Mutating a minibinder against a mycobacterial hydrolase

The binder covers a surface made mostly of loops, edged by short stretches of helix and strand, on a hydrolase from an unclassified Mycobacterium. The patch mixes aromatic and aliphatic side chains with charged groups and exposed backbone. All structures and binding changes here come from computer prediction, and none is measured.

Target sequence: MKRSFAVPFSLAVLLALPMVNPHVASADPTGPTLVGYQQNTSYVIQRALSQRNVPFLYGGGNAAGPTRGTGLKANIVGFDASGLIQYAYAGAGVKMPRTSAEQCNVGRKVTPAQARPGDLLCYGPGGSQSVAMYLGNNQMIEATEPAVTVTTARTTNMVPYLTRILES

Starting binder: MSVYDLIIKSLKDPDFRDGLTEKQAKKMIRIAREEKGKAKSPKDKKAFKRFLKRLSKFFKKSGVYENNAKGILRQFREAFEEEVKQ

The binder meets this surface with helix 1, the loop after it, and helix 4 with its preceding loop. Each candidate is built on the reference, the best design so far, and compared with it. Residues belong to the binder unless marked as the target's.

Problem: What happens with R17→K in the loop after helix 1 and E83→Q in helix 4?

Solution: Predicted binding is improved, and both mutations enter the reference. Position 17 only grazes target Y58 with either side chain, and position 83 makes no lasting contact, so the contacts leave the gain unexplained.

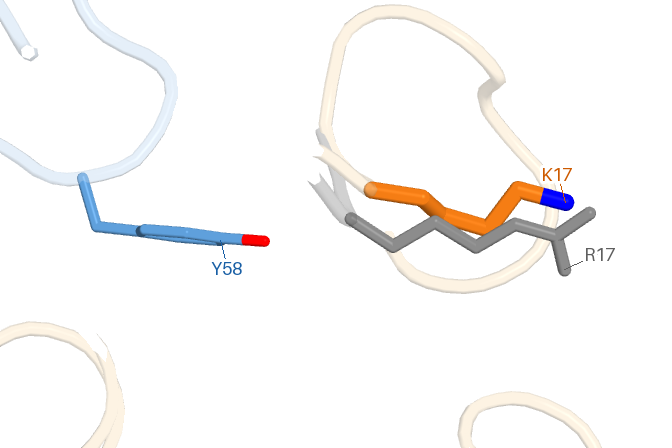
R17→K beside target Y58, with the old side chain gray, the new one orange and target residues blue. These views use one predicted model apiece and draw its polar contacts as dashes; the text follows the consensus of the predictions, so the two can differ.

Problem: How do D18→Y in that loop and Q75→Y in helix 4 fare?

Solution: Computed binding goes down sharply. D18 hydrogen-bonds to target S82 and the backbone of target S100, and through its own backbone to target Y58. Q75 packs against target L57 and Y58 and bonds to the latter's backbone. The tyrosines lose these bonds, with Y18 lying against target Y58 and K73, and Y75 against target K73 and I76. The rings probably fit poorly, though either could be responsible.

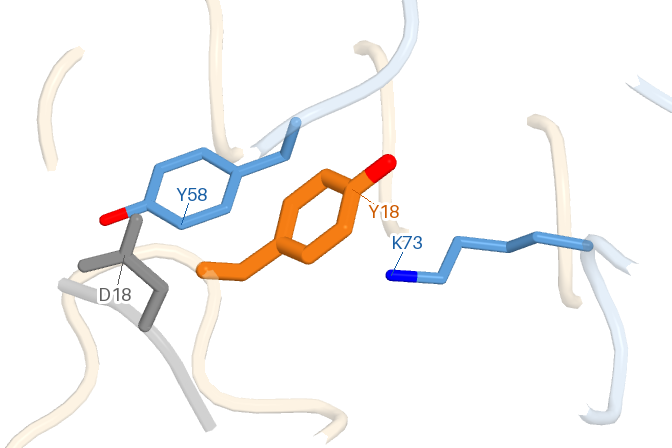
D18→Y with target Y58 and K73, the old binder laid onto the new pose.

Problem: What about the loop mutations D13→S and K17→G?

Solution: The pair is predicted to be deleterious. S13 loses the hydrogen bond from D13 to target T70, while G17 merely brushes the target. Nearby, D15 leaves target R98 and F16 loses a backbone bond to target Y58. A shorter side chain and a flexible glycine may together unsettle the loop.

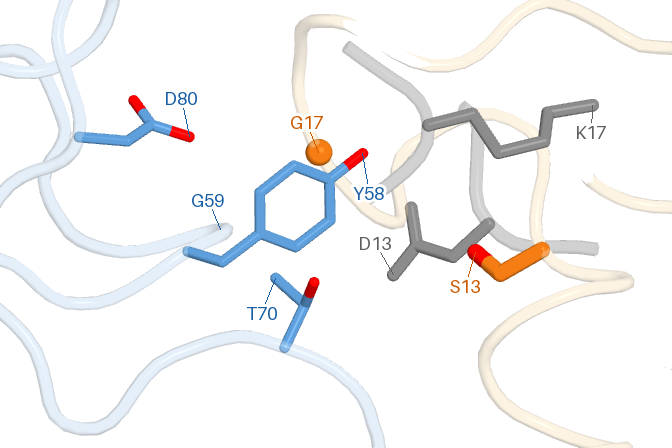
K17→G and D13→S with target Y58, G59, T70 and D80.

Problem: What follows from Y65→E, just before helix 4, together with Q75→D?

Solution: There is a large predicted loss. In the reference, Y65 rests on target Q129 and Q75 reaches the backbone of target Y58. The candidate cannot be placed reliably on the target, so its contacts are unknown.

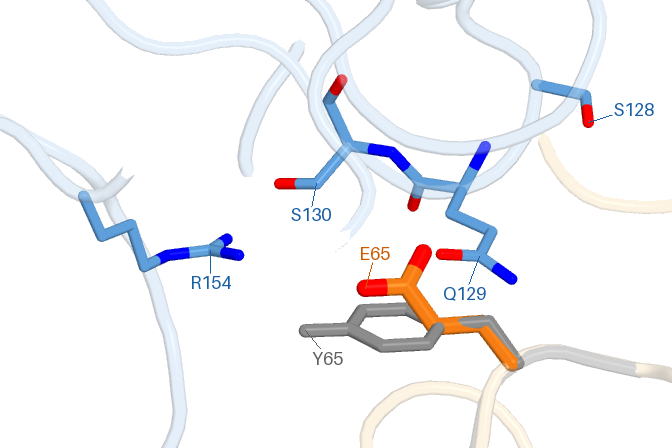
Y65→E modelled on the reference pose, with target S128, Q129, S130 and R154.

Problem: How does the loop respond to D15→L and D18→K?

Solution: Predicted binding is greatly reduced, and no dependable arrangement emerges. D15 ordinarily lies against target R98, and D18 bonds to target S82 and S100. Although D18 sits near the like-charged target D80, reversing its charge brings no benefit in this pairing.

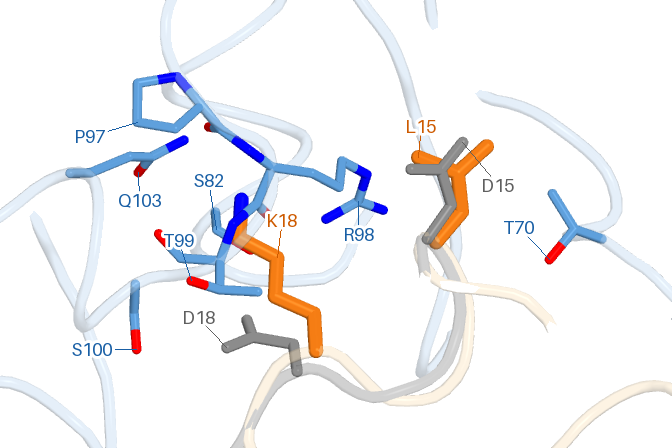
D18→K and D15→L modelled on the reference pose, with target S82, R98, T99 and S100.

Problem: What does I72→N do in helix 4?

Solution: Computed binding falls steeply. I72 packs against the ring of target Y58, whereas the placement of the asparagine variant is uncertain. A polar amide is probably a poor substitute for that hydrophobic surface.

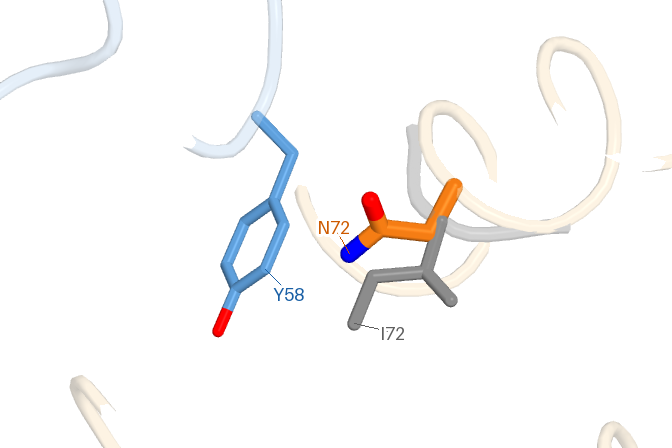
I72→N modelled on the reference pose, with target Y58.

Problem: And I72→V combined with A79→V, further along the helix?

Solution: This is predicted to be strongly deleterious. The valines still touch target Y58 and L72, respectively, but N67 loses its packing and hydrogen bond with target E145. The helix may be seated differently, though neither mutation can be singled out.

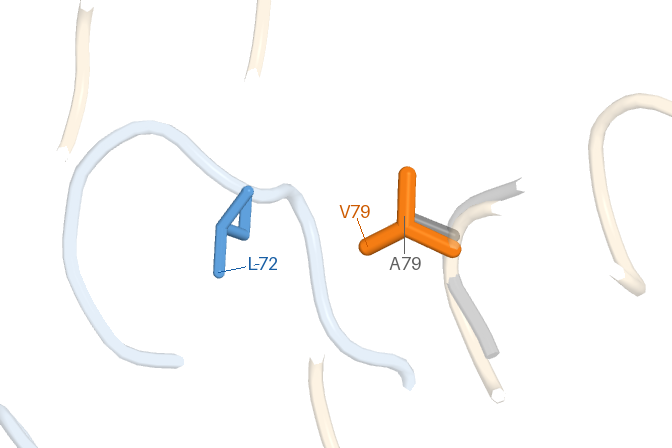
A79→V beside target L72.

Problem: What is the effect of Y65→E alone?

Solution: Predicted binding drops a long way, with no trustworthy pose. This mutation therefore suffices for a large loss without Q75→D. The broad tyrosine ring probably offers target Q129 a packing surface that glutamate cannot.

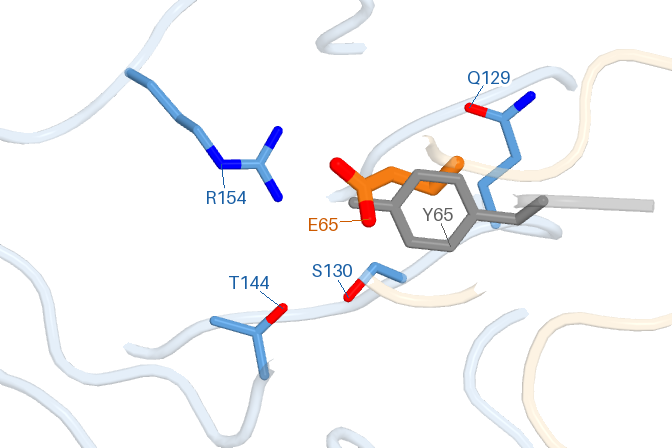
Y65→E with target Q129, S130, T144 and R154.

Problem: Where do N67→D and Q75→D, both in helix 4, lead?

Solution: They bring a large predicted loss, and the binder's position becomes uncertain. N67 hydrogen-bonds to target T144 and the backbone of target E145, as Q75 does to the backbone of target Y58. Both mutations replace an amide that can donate hydrogen bonds with a carboxylate that cannot, a plausible cause.

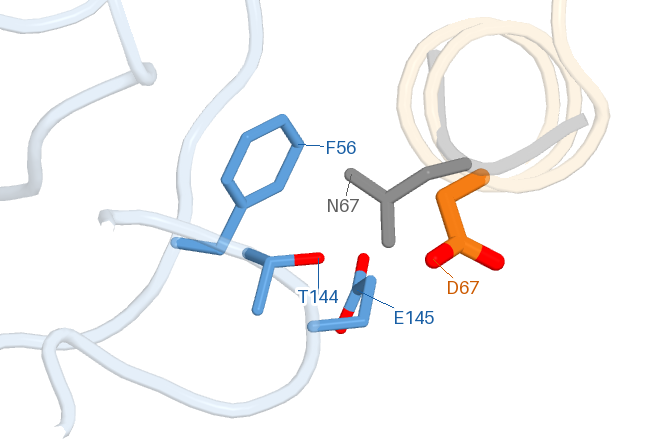
N67→D modelled on the reference pose, with target F56, T144 and E145.

Problem: How does I72→V fare alongside E82→D in the same helix?

Solution: Computed binding goes down markedly. V72 stays on target Y58 and position 82 remains peripheral, but L6 and S10 lose their hold on target L72. Both candidates containing V72 do badly, suggesting that isoleucine's extra carbon matters, although valine is never tested alone.

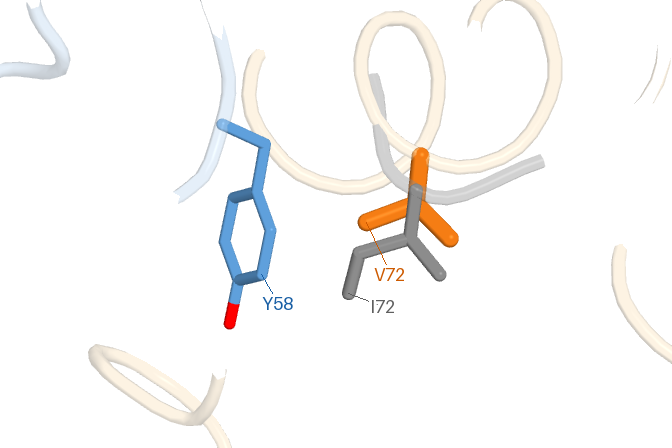
I72→V beside target Y58.

Problem: What does N67→D do by itself?

Solution: Predicted binding is much reduced. Aspartate keeps the hydrogen bond to target T144 but loses the one to the backbone of target E145. The shape is nearly the same, so the likely costs are the missing donor and a negative charge beside that glutamate.

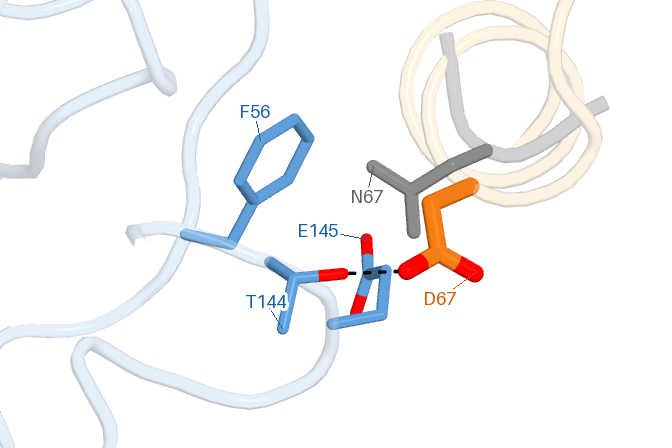
N67→D with target F56, T144 and E145.

Problem: What comes of A25→R in helix 2?

Solution: There is a predicted gain, and R25 joins the reference. Neither side chain touches the target consistently. K17 now packs against target T99, while F16 gives up its backbone bond to target Y58. Any effect is presumably indirect, and the contacts do not establish its cause.

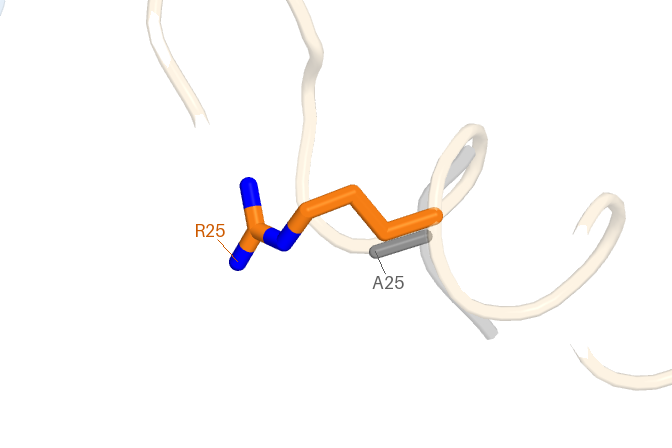
A25→R, with no target residue near enough to be drawn.

Problem: What happens with F16→I in the loop and Q75→M in helix 4?

Solution: Computed binding declines steeply. F16 packs on target Y58, whereas I16 bonds to that residue through its backbone and packs on target G59. M75 touches target Y58 and L72 but lacks glutamine's hydrogen bond. Losing either the ring or the amide could account for the result.

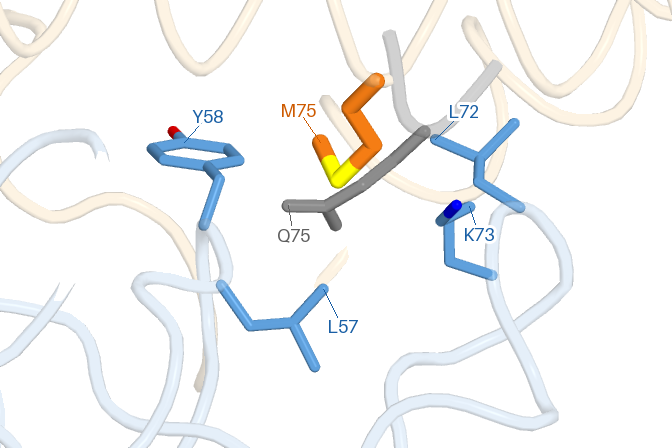
Q75→M with target L57, Y58, L72 and K73.

Problem: How do N68→D and A79→I in helix 4 compare with the reference?

Solution: Computed binding goes up, and both are carried forward. D68 lies against target Y58 as asparagine does. I79 keeps alanine's contact with target L72 and also reaches target G71, while K9 and E82 pick up target T70 and K73, respectively, and F76 leaves target L72. Fuller hydrophobic packing may help, but the two mutations cannot be separated.

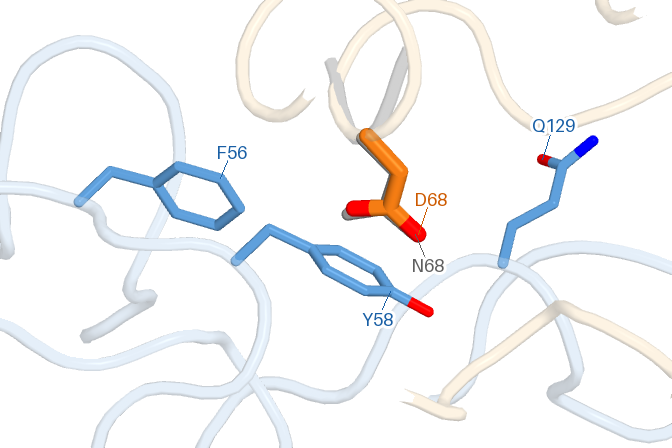
N68→D with target F56, Y58 and Q129.

Problem: What is the result of N67→I with Q75→M?

Solution: Predicted binding is severely reduced, and no reliable complex forms in the model. Neither hydrophobic side chain can reproduce the amides' bonds to target T144, E145 and Y58, which probably matters where backbone is exposed.

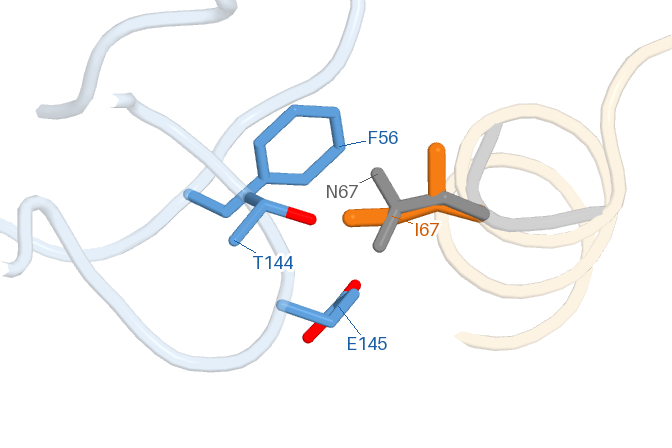
N67→I modelled on the reference pose, with target F56, T144 and E145.

Problem: What about D68→E and E78→Q, both in helix 4?

Solution: The predicted loss is large. Position 68 still packs on target Y58 and position 78 still just skims target L72, so the contacts offer no explanation.

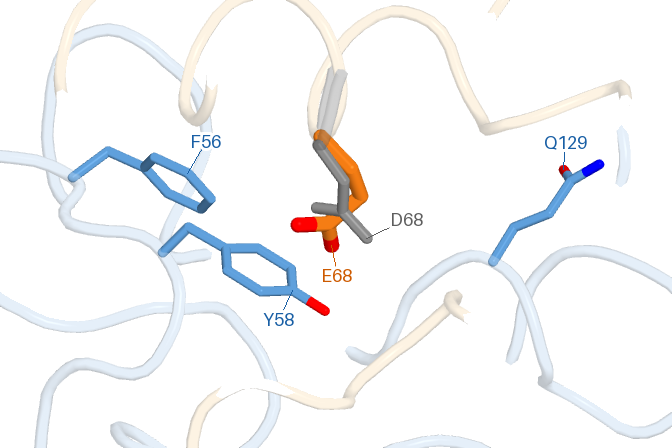
D68→E with target F56, Y58 and Q129.

Problem: What does D15→E do in the loop after helix 1?

Solution: It is predicted to be strongly deleterious. In this reference, D15 forms a salt bridge with target R98. E15 lies against target T70 instead, and the recently gained contacts of K9, I79 and E82 disappear. The charge is unchanged, so side-chain length appears to matter.

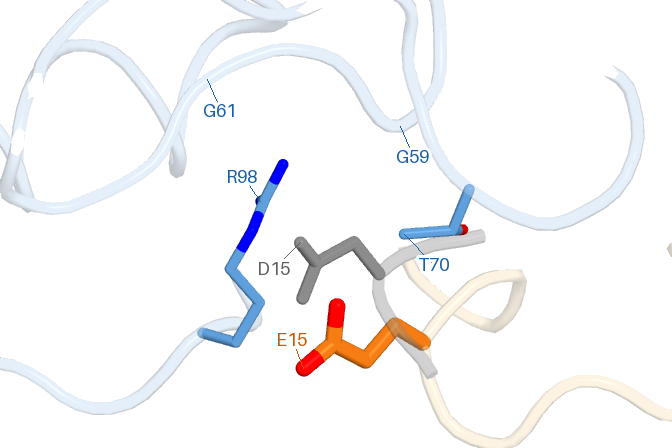
D15→E with target G59, G61, T70 and R98.

The best design overall carries R17→K, A25→R, N68→D, A79→I and E83→Q. Its predicted binding is far better than the starting binder's, and its interface is modelled with confidence.

Final binder: MSVYDLIIKSLKDPDFKDGLTEKQRKKMIRIAREEKGKAKSPKDKKAFKRFLKRLSKFFKKSGVYENDAKGILRQFREIFEEQVKQ

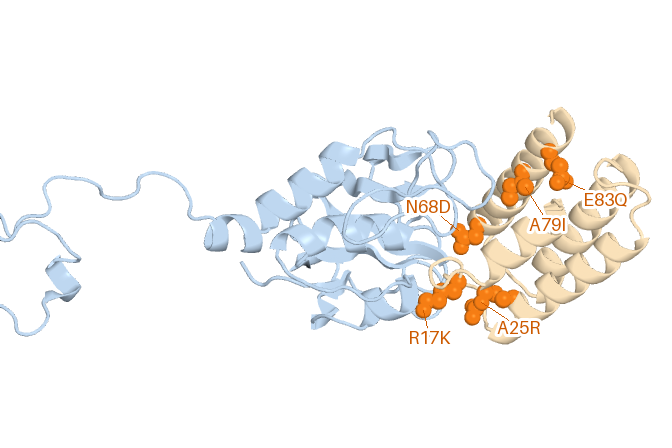
The whole final complex, with the target pale blue, the binder pale orange and the side chains that differ from the start as orange spheres.

The predictions favor a binder that surrounds target Y58 with F16, L20, D68, I72 and Q75, with a full-sized hydrophobic side chain at 72. They also favor tyrosine at 65 against target Q129, a neutral amide at 67 for target T144 and E145, and a short acid at 15 for target R98. R74, never varied, adds a salt bridge to target E145. With less certainty, since these positions change only in pairs, they favor D18 by target S82 and S100, Q75 at the backbone of target Y58, and I79 over target G71 and L72. The changes to avoid are acids at 65 or 67, a polar or probably even a smaller residue at 72, a longer acid at 15, and replacements that give up the hydrogen bonds at 18 or 75.